# Shaping a minibinder against Pxo1-15

The starting design is a helical minibinder of 85 residues, set against Pxo1-15 from Paenibacillus.

Target sequence: MWKTMKEKAAASPSKNSGDNIISQRSGGSATVREVFSVPKGGGHVKLCLKNHSDHPVKVSLTHIDSNKLYIESLVIAPHDTVTWNSNDQGFSDGLRSGDYILHWRGGDYKVDGETWGVAGSKPETSK

Starting binder: DALEAMARRVPKDEDARDMVRFLNMWYGDAEFRREYAGLLRQGIAEFLAEEAAEGGPTIADLREFFRVAYIYNEEKYEEFLRRRQ

Predicted structure:
Amino acid sequence: MWKTMKEKAAASPSKNSGDNIISQRSGGSATVREVFSVPKGGGHVKLCLKNHSDHPVKVSLTHIDSNKLYIESLVIAPHDTVTWNSNDQGFSDGLRSGDYILHWRGGDYKVDGETWGVAGSKPETSK
Amino acid sequence: DALEAMARRVPKDEDARDMVRFLNMWYGDAEFRREYAGLLRQGIAEFLAEEAAEGGPTIADLREFFRVAYIYNEEKYEEFLRRRQ
């Protein structure tokens, strides 16, 4: 399998896109606020949010300059991963550019979350 | 979980772009994961066995693994989506 994968990669050189990536490990308190940026023209956002803790966590996403709430309350079960795709949520033209707060709320328990995200010029597929 | 342990070793900088794209794609579709998990597990096991002969994978080897995994699985995911339609 690994050799087959290497042969395929050699025959098909990497597509290098200019998409912004988001990679965060969030924790240490019961409430954590993380900031990431969405570049102009890169508003097609897909977030994979993993809860590493033994307790449920709630996540919200706010555009700082406008105070627009893009994620109100997304509950992630313990040790579970949830995907959020802006295109599926009716933002087909993408999110506004600028800085965003990803707000993790653990209630009585410390947050331990992880984000793998992409902000790009093309919609992410999530069918 | 071997995939996450490998990912944890890679510094979160611009050289980790392919890893983040792969993990985003991989965790982004449970149905795709279910279909391709066996092949990914086999690829990981073979990669680790090959690198064990060299004293284990370096950070550069892990970056190469994720670059290769992303390229291979991006094509498979596009095929998967076409079949699902």

The binder's helix 2 lies across the target's strands, near I21, K46 and W116, while helices 3 and 4 cradle the target's N-terminal segment, from M1 to A9. Structures and changes in binding alike are computed predictions, not measurements. Each step substitutes residues in the template, the best binder up to that point, and is judged against it.

## Around the target's N-terminal helix

The first step is Q42->I/N73->F, and the modelled interaction gets stronger. I42 rests against the target's M1, as glutamine did, while F73 settles onto the target's M5, which asparagine only grazed. Nonpolar side chains plausibly suit these methionines, though neither substitution can be credited alone. This becomes the template.

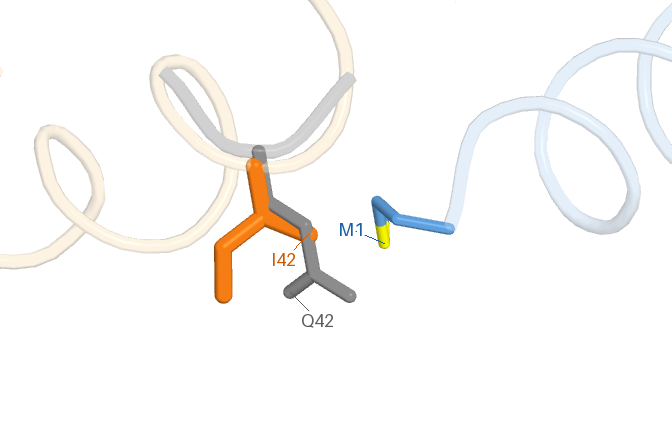
Q42->I beside the target's M1, with the old side chain gray, the new one orange and target residues blue. In every panel, a dashed line is a polar contact in that particular model; the discussion ignores those that don't recur across predictions.

With I42->D/V68->E, the modelled interaction gets much weaker, and the binder has no reliable placement. I42 covered the target's M1, and V68 nestled among its W2, M5, K6 and A9. Burying acids in these largely nonpolar surroundings is probably costly.

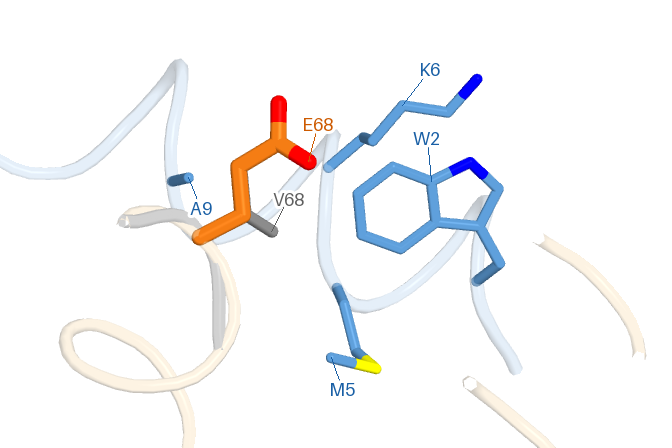
V68->E overlaid on the template's pose, near the target's W2, M5, K6 and A9.

## Helix 2 and the target's strands

N24->D/E64->T weakens the modelled interaction greatly, leaving the docking uncertain. E64 only brushed the target's W2, but N24 hydrogen-bonded to the backbone of the target's K46 and W116. Aspartate has a similar shape without the amide's hydrogen-bond donor, which may be the problem.

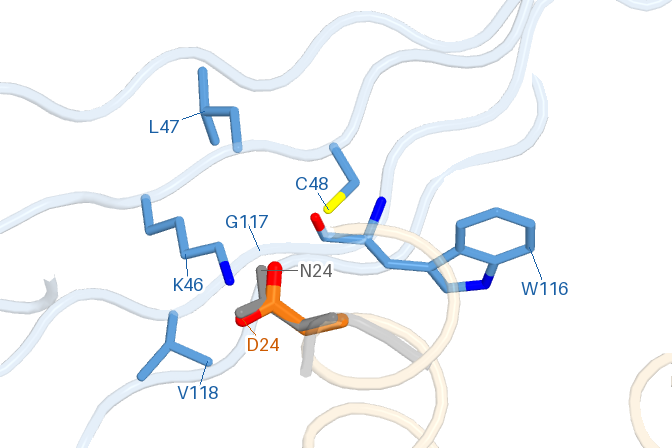
N24->D among the target's K46, W116 and V118.

Next comes G28->W/E64->F, and the modelled interaction is far weaker, with no dependable arrangement. The binder's G28 sat just off the target's K46, C48 and T83, where an indole may not fit. The new ring at 64 could also contribute.

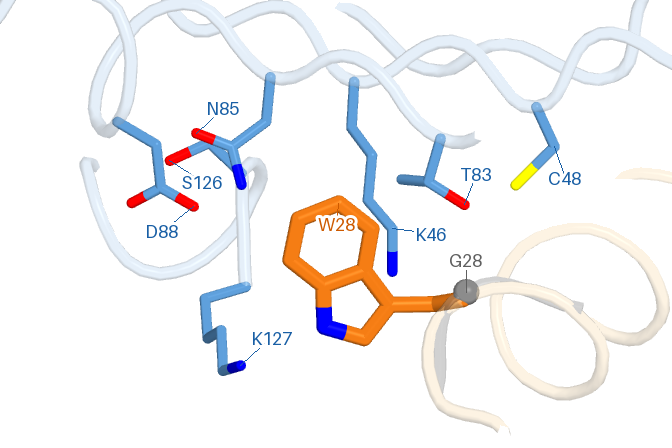
G28->W laid onto the template's pose, near the target's K46, C48 and T83.

For V20->M/L39->E, the modelled interaction gets much weaker. M20 keeps valine's contacts with the target's I21 and W116 and also reaches its S23, while E39 puts a charge where leucine met the target's M1. Elsewhere, the binder's R21 gains a salt bridge to the target's D19, and the binder's K12 loses one to E114. A poorer nonpolar fit at either site could be responsible.

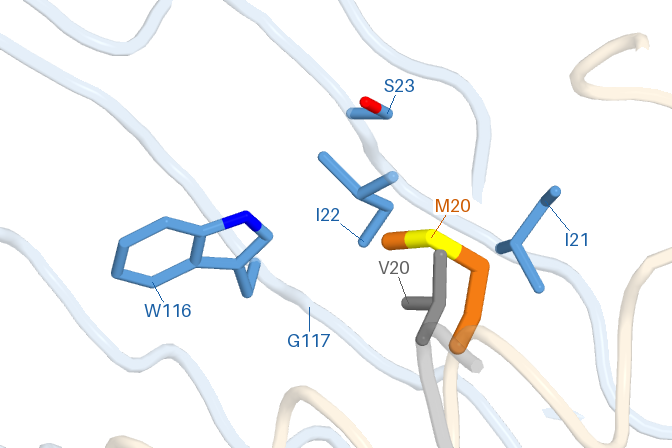
V20->M beside the target's I21, S23 and W116.

R21->L/R67->W leaves the modelled interaction about the same. Leucine takes over arginine's contact with the target's I21, and W67 leans on the target's A9, which arginine hardly reached. The binder's E50 loses its hydrogen bond to the target's W2, so gains and losses may cancel. The template stays.

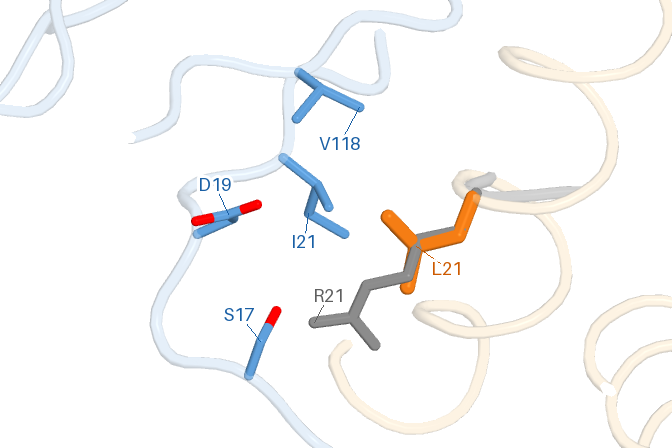
R21->L near the target's S17, D19 and I21.

After K12->M/I71->T, the modelled interaction is much weaker. Methionine cannot make lysine's salt bridge to the target's E114 and merely skims its S23. T71 still meets the target's A9, but with less nonpolar surface. Either loss may matter.

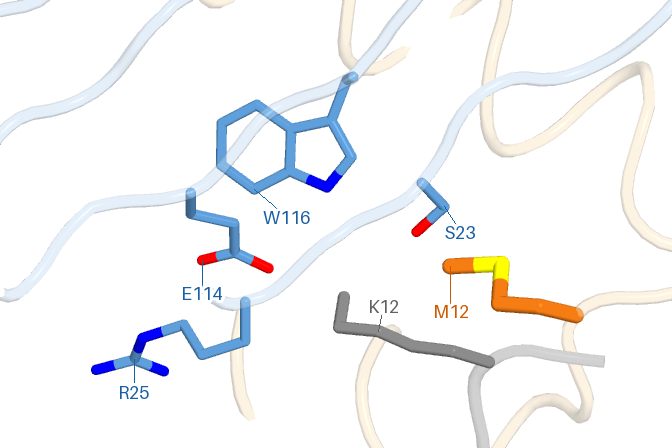
K12->M near the target's S23 and E114.

## Helix 4 and the hydrogen bonds across the interface

V68->A/A69->V produces little change in the modelled interaction and is not kept. A68 holds the target's W2 and M5 but lets go of K6 and A9, and position 69 remains at the fringe of M5. New hydrogen bonds from the binder's R67 to the backbone of the target's A9 and S12 may compensate.

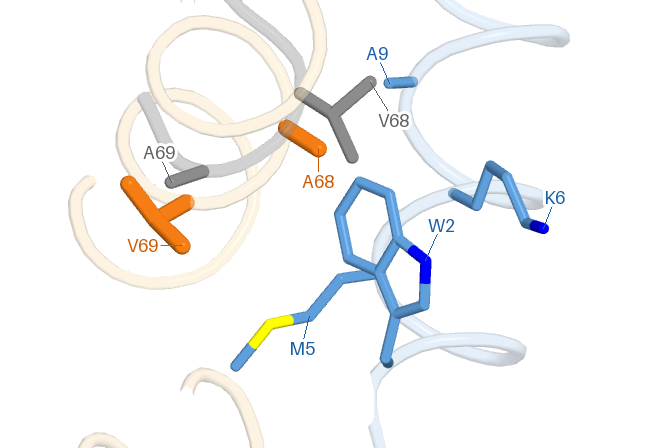
V68->A/A69->V facing the target's W2, M5, K6 and A9.

Under N24->D/E75->Y, the modelled interaction weakens sharply and no clear binding mode emerges. E75 had only a glancing contact with the target's K8. Both variants carrying D24 fare alike, which suggests that asparagine's bonds to the target backbone matter.

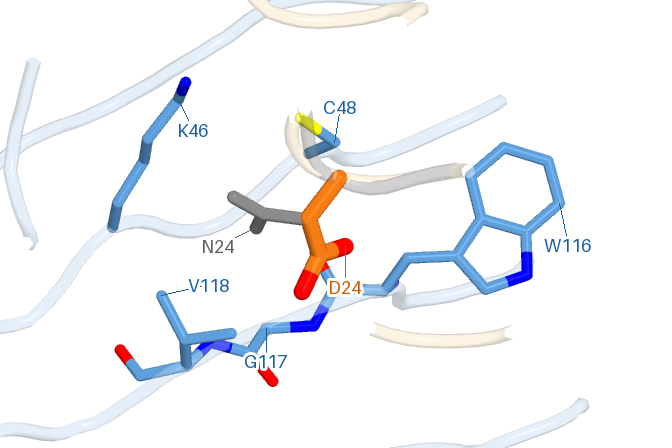
N24->D overlaid on the template's pose, beside the target's K46 and W116.

Y27->F/E50->W makes the modelled interaction far weaker, and the binder's position becomes uncertain. Phenylalanine retains the kind of ring that lay against the target's W116. Tryptophan is the more drastic change, removing a carboxylate that hydrogen-bonded to the target's W2 and paired with its K6.

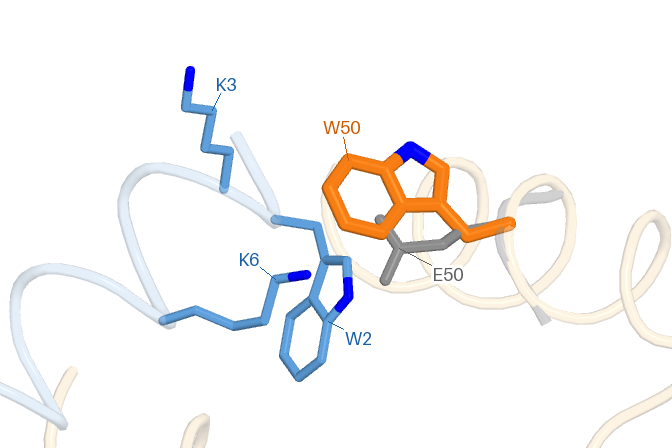
E50->W laid onto the template's pose, near the target's W2 and K6.

With R67->E/F73->N, the modelled interaction gets much weaker, without a trustworthy docking. The ring that covered the target's M5 is gone, but the starting design docked with N73. That casts suspicion on the charge reversal, although R67's faint contact with the target's A9 does not explain why.

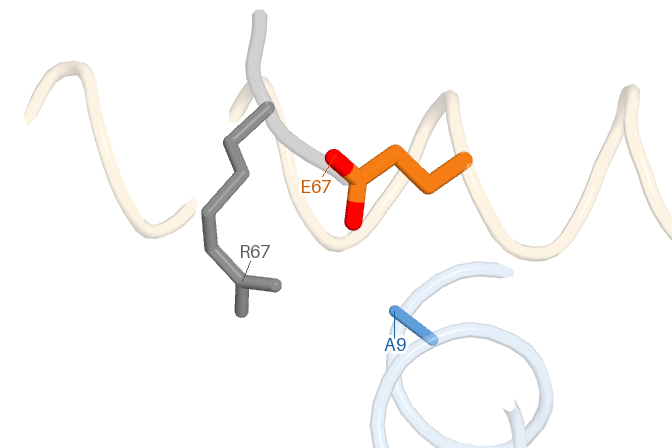
R67->E overlaid on the template's pose, near the target's A9.

## The faces of the target's W116 and W2

The step Y27->E/A69->S strengthens the modelled interaction. E27 lies against the target's W116, as tyrosine did, though the backbone hydrogen bond to the target's T83 goes. S69, like alanine, scarcely reaches the target's M5, and the binder's R21 picks up the target's N16. These contacts do not clearly explain the gain. Both substitutions enter the template.

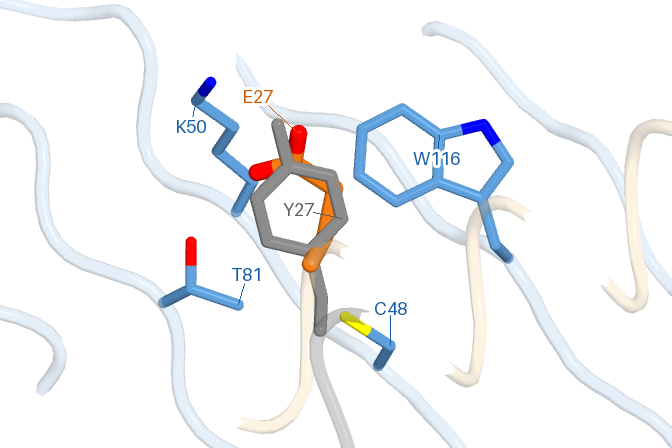
Y27->E among the target's C48, K50, T81 and W116.

E27->Y/E50->K leaves the modelled interaction far weaker and the placement unresolved. Tyrosine beside the target's W116 allowed docking earlier, so lysine is the likelier cause. It cannot accept a hydrogen bond from the target's W2, and it faces a like charge in K6.

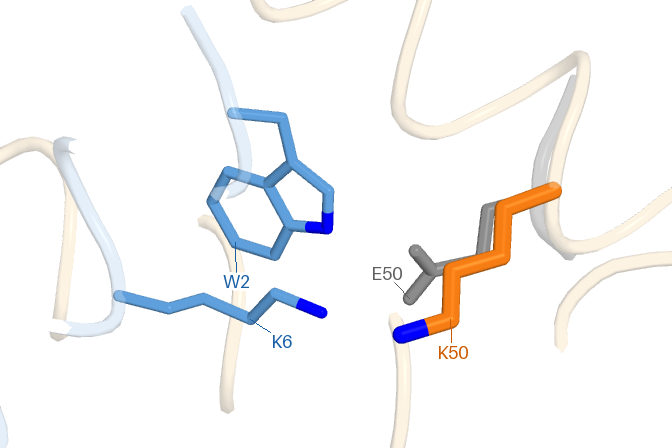
E50->K laid onto the template's pose, near the target's W2 and K6.

For K12->G/E50->L, too, the modelled interaction gets much weaker, and no convincing complex forms. Glycine removes the side chain that rested on the target's S23 and may loosen the binder's loop. Leucine offers no polar partner to the target's W2 or K6.

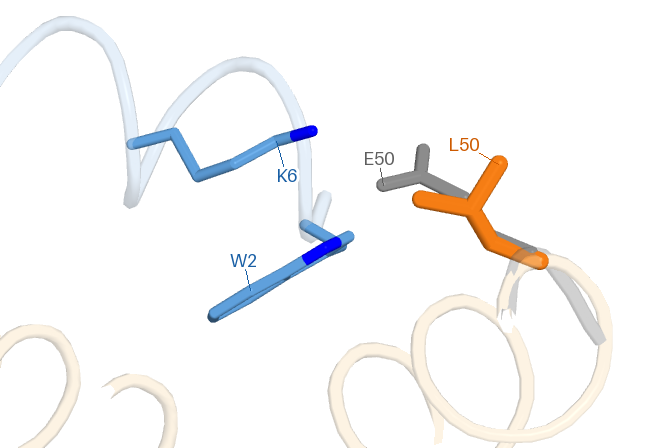
E50->L overlaid on the template's pose, beside the target's W2 and K6.

V68->L/L81->N weakens the modelled interaction substantially. L68 meets the same target residues as valine, but the binder's F73 loses the target's M5 while its F65 gains it, hinting that the extra bulk rearranges the packing. N81 also largely gives up leucine's contact with the target's K127.

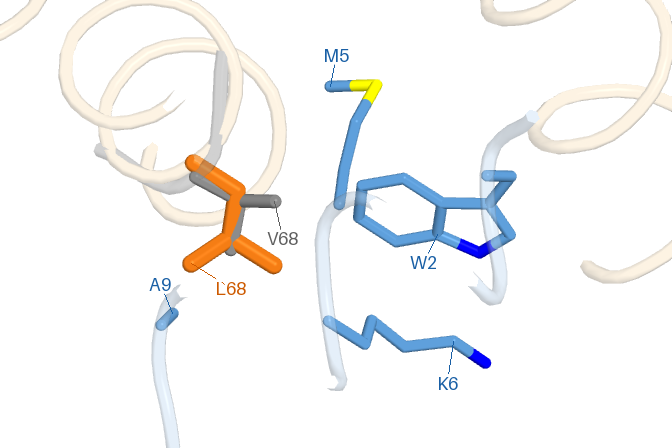
V68->L against the target's W2, M5, K6 and A9.

With V20->A/E27->D, the modelled interaction is much weaker. A20 hardly reaches the target's I21 and W116, and D27 only skims W116. Since the charge at 27 is preserved, lost reach is the likely explanation.

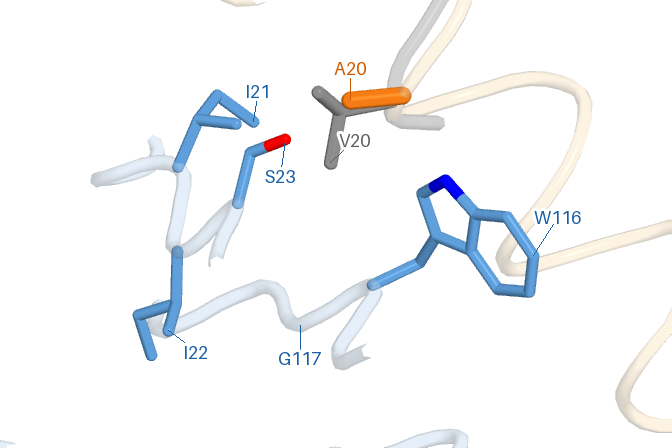
V20->A beside the target's I21 and W116.

## The glutamates of helix 3

E50->V/R84->F makes the modelled interaction far weaker, with no credible placement. R84 had no consistent target contact, whereas valine forfeits the bonds to the target's W2 and K6. Every replacement of the binder's E50 has gone this way, though always alongside another substitution.

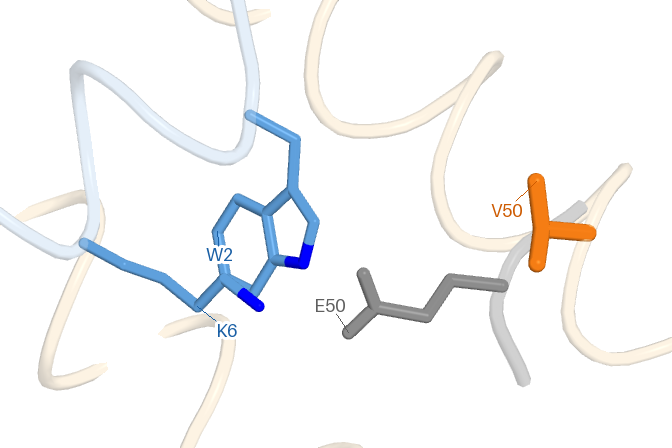
E50->V laid onto the template's pose, near the target's W2 and K6.

After E27->Y/E46->D, the modelled interaction weakens greatly and the docking is in doubt. Tyrosine returns to the position facing the target's W116. The binder's E46 hydrogen-bonded to the backbone of the target's M1 and W2, and aspartate may be too short to do so.

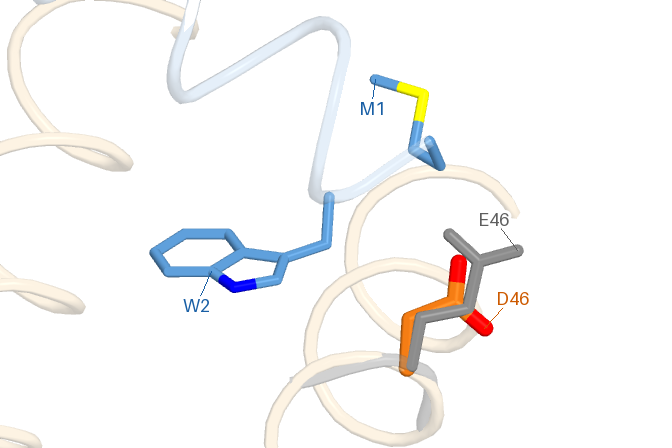
E46->D overlaid on the template's pose, near the target's M1 and W2.

G28->N/E46->F yields a much weaker modelled interaction, again with no settled arrangement. Phenylalanine cannot make glutamate's hydrogen bonds to the target's N-terminus. Asparagine, meanwhile, may crowd the spot where glycine's backbone bonded to the target's T83.

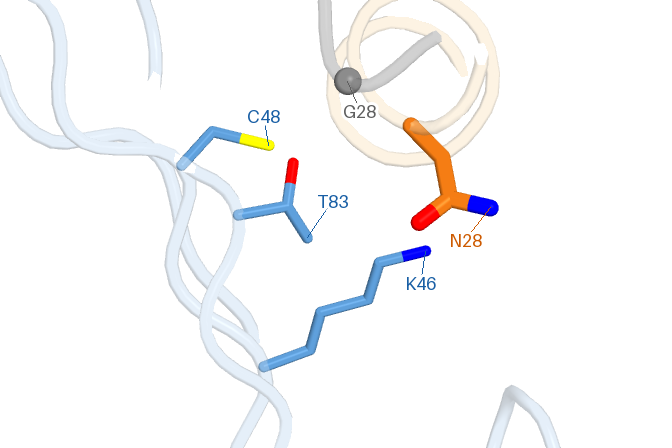
G28->N near the target's K46, C48 and T83.

## What Pxo1-15 asks of a binder

The best design carries Y27->E/Q42->I/A69->S/N73->F. Its modelled interaction is stronger than the starting design's, and its interface is predicted with confidence.

Final binder: DALEAMARRVPKDEDARDMVRFLNMWEGDAEFRREYAGLLRIGIAEFLAEEAAEGGPTIADLREFFRVSYIYFEEKYEEFLRRRQ

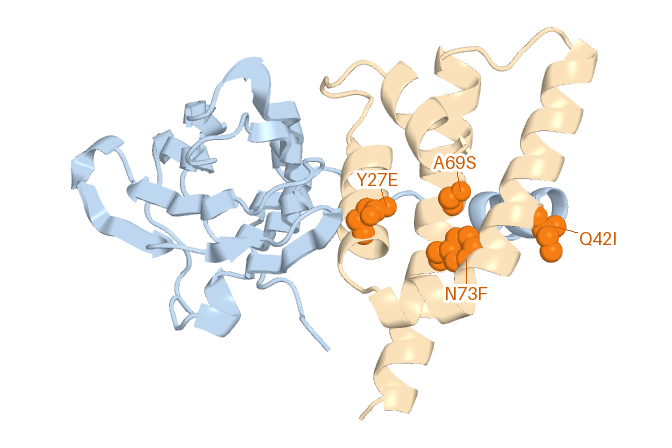
The final complex, with the target pale blue, the binder pale orange and side chains that differ from the start as orange spheres.

Around the target's M1, W2 and M5, the predictions favor nonpolar cover from the binder's L39, I42, V68 and F73, supported by F47, F65 and Y72. Position 68 seems to suit a small nonpolar side chain. They also favor glutamates at binder positions 46 and 50, the first reaching the target's N-terminal backbone and the second its W2 and K6.

On the strands, they favor the binder's V20 against the target's I21 and W116, an asparagine at 24 to bond with the backbone, glutamate's reach at 27, and glycine at 28.

Because substitutions came in pairs, these preferences are inferences. The predictions argue against putting acids in the nonpolar patch, shortening or replacing the contacting glutamates, crowding positions 28 and 68, and trading the amide at 24 for a carboxylate.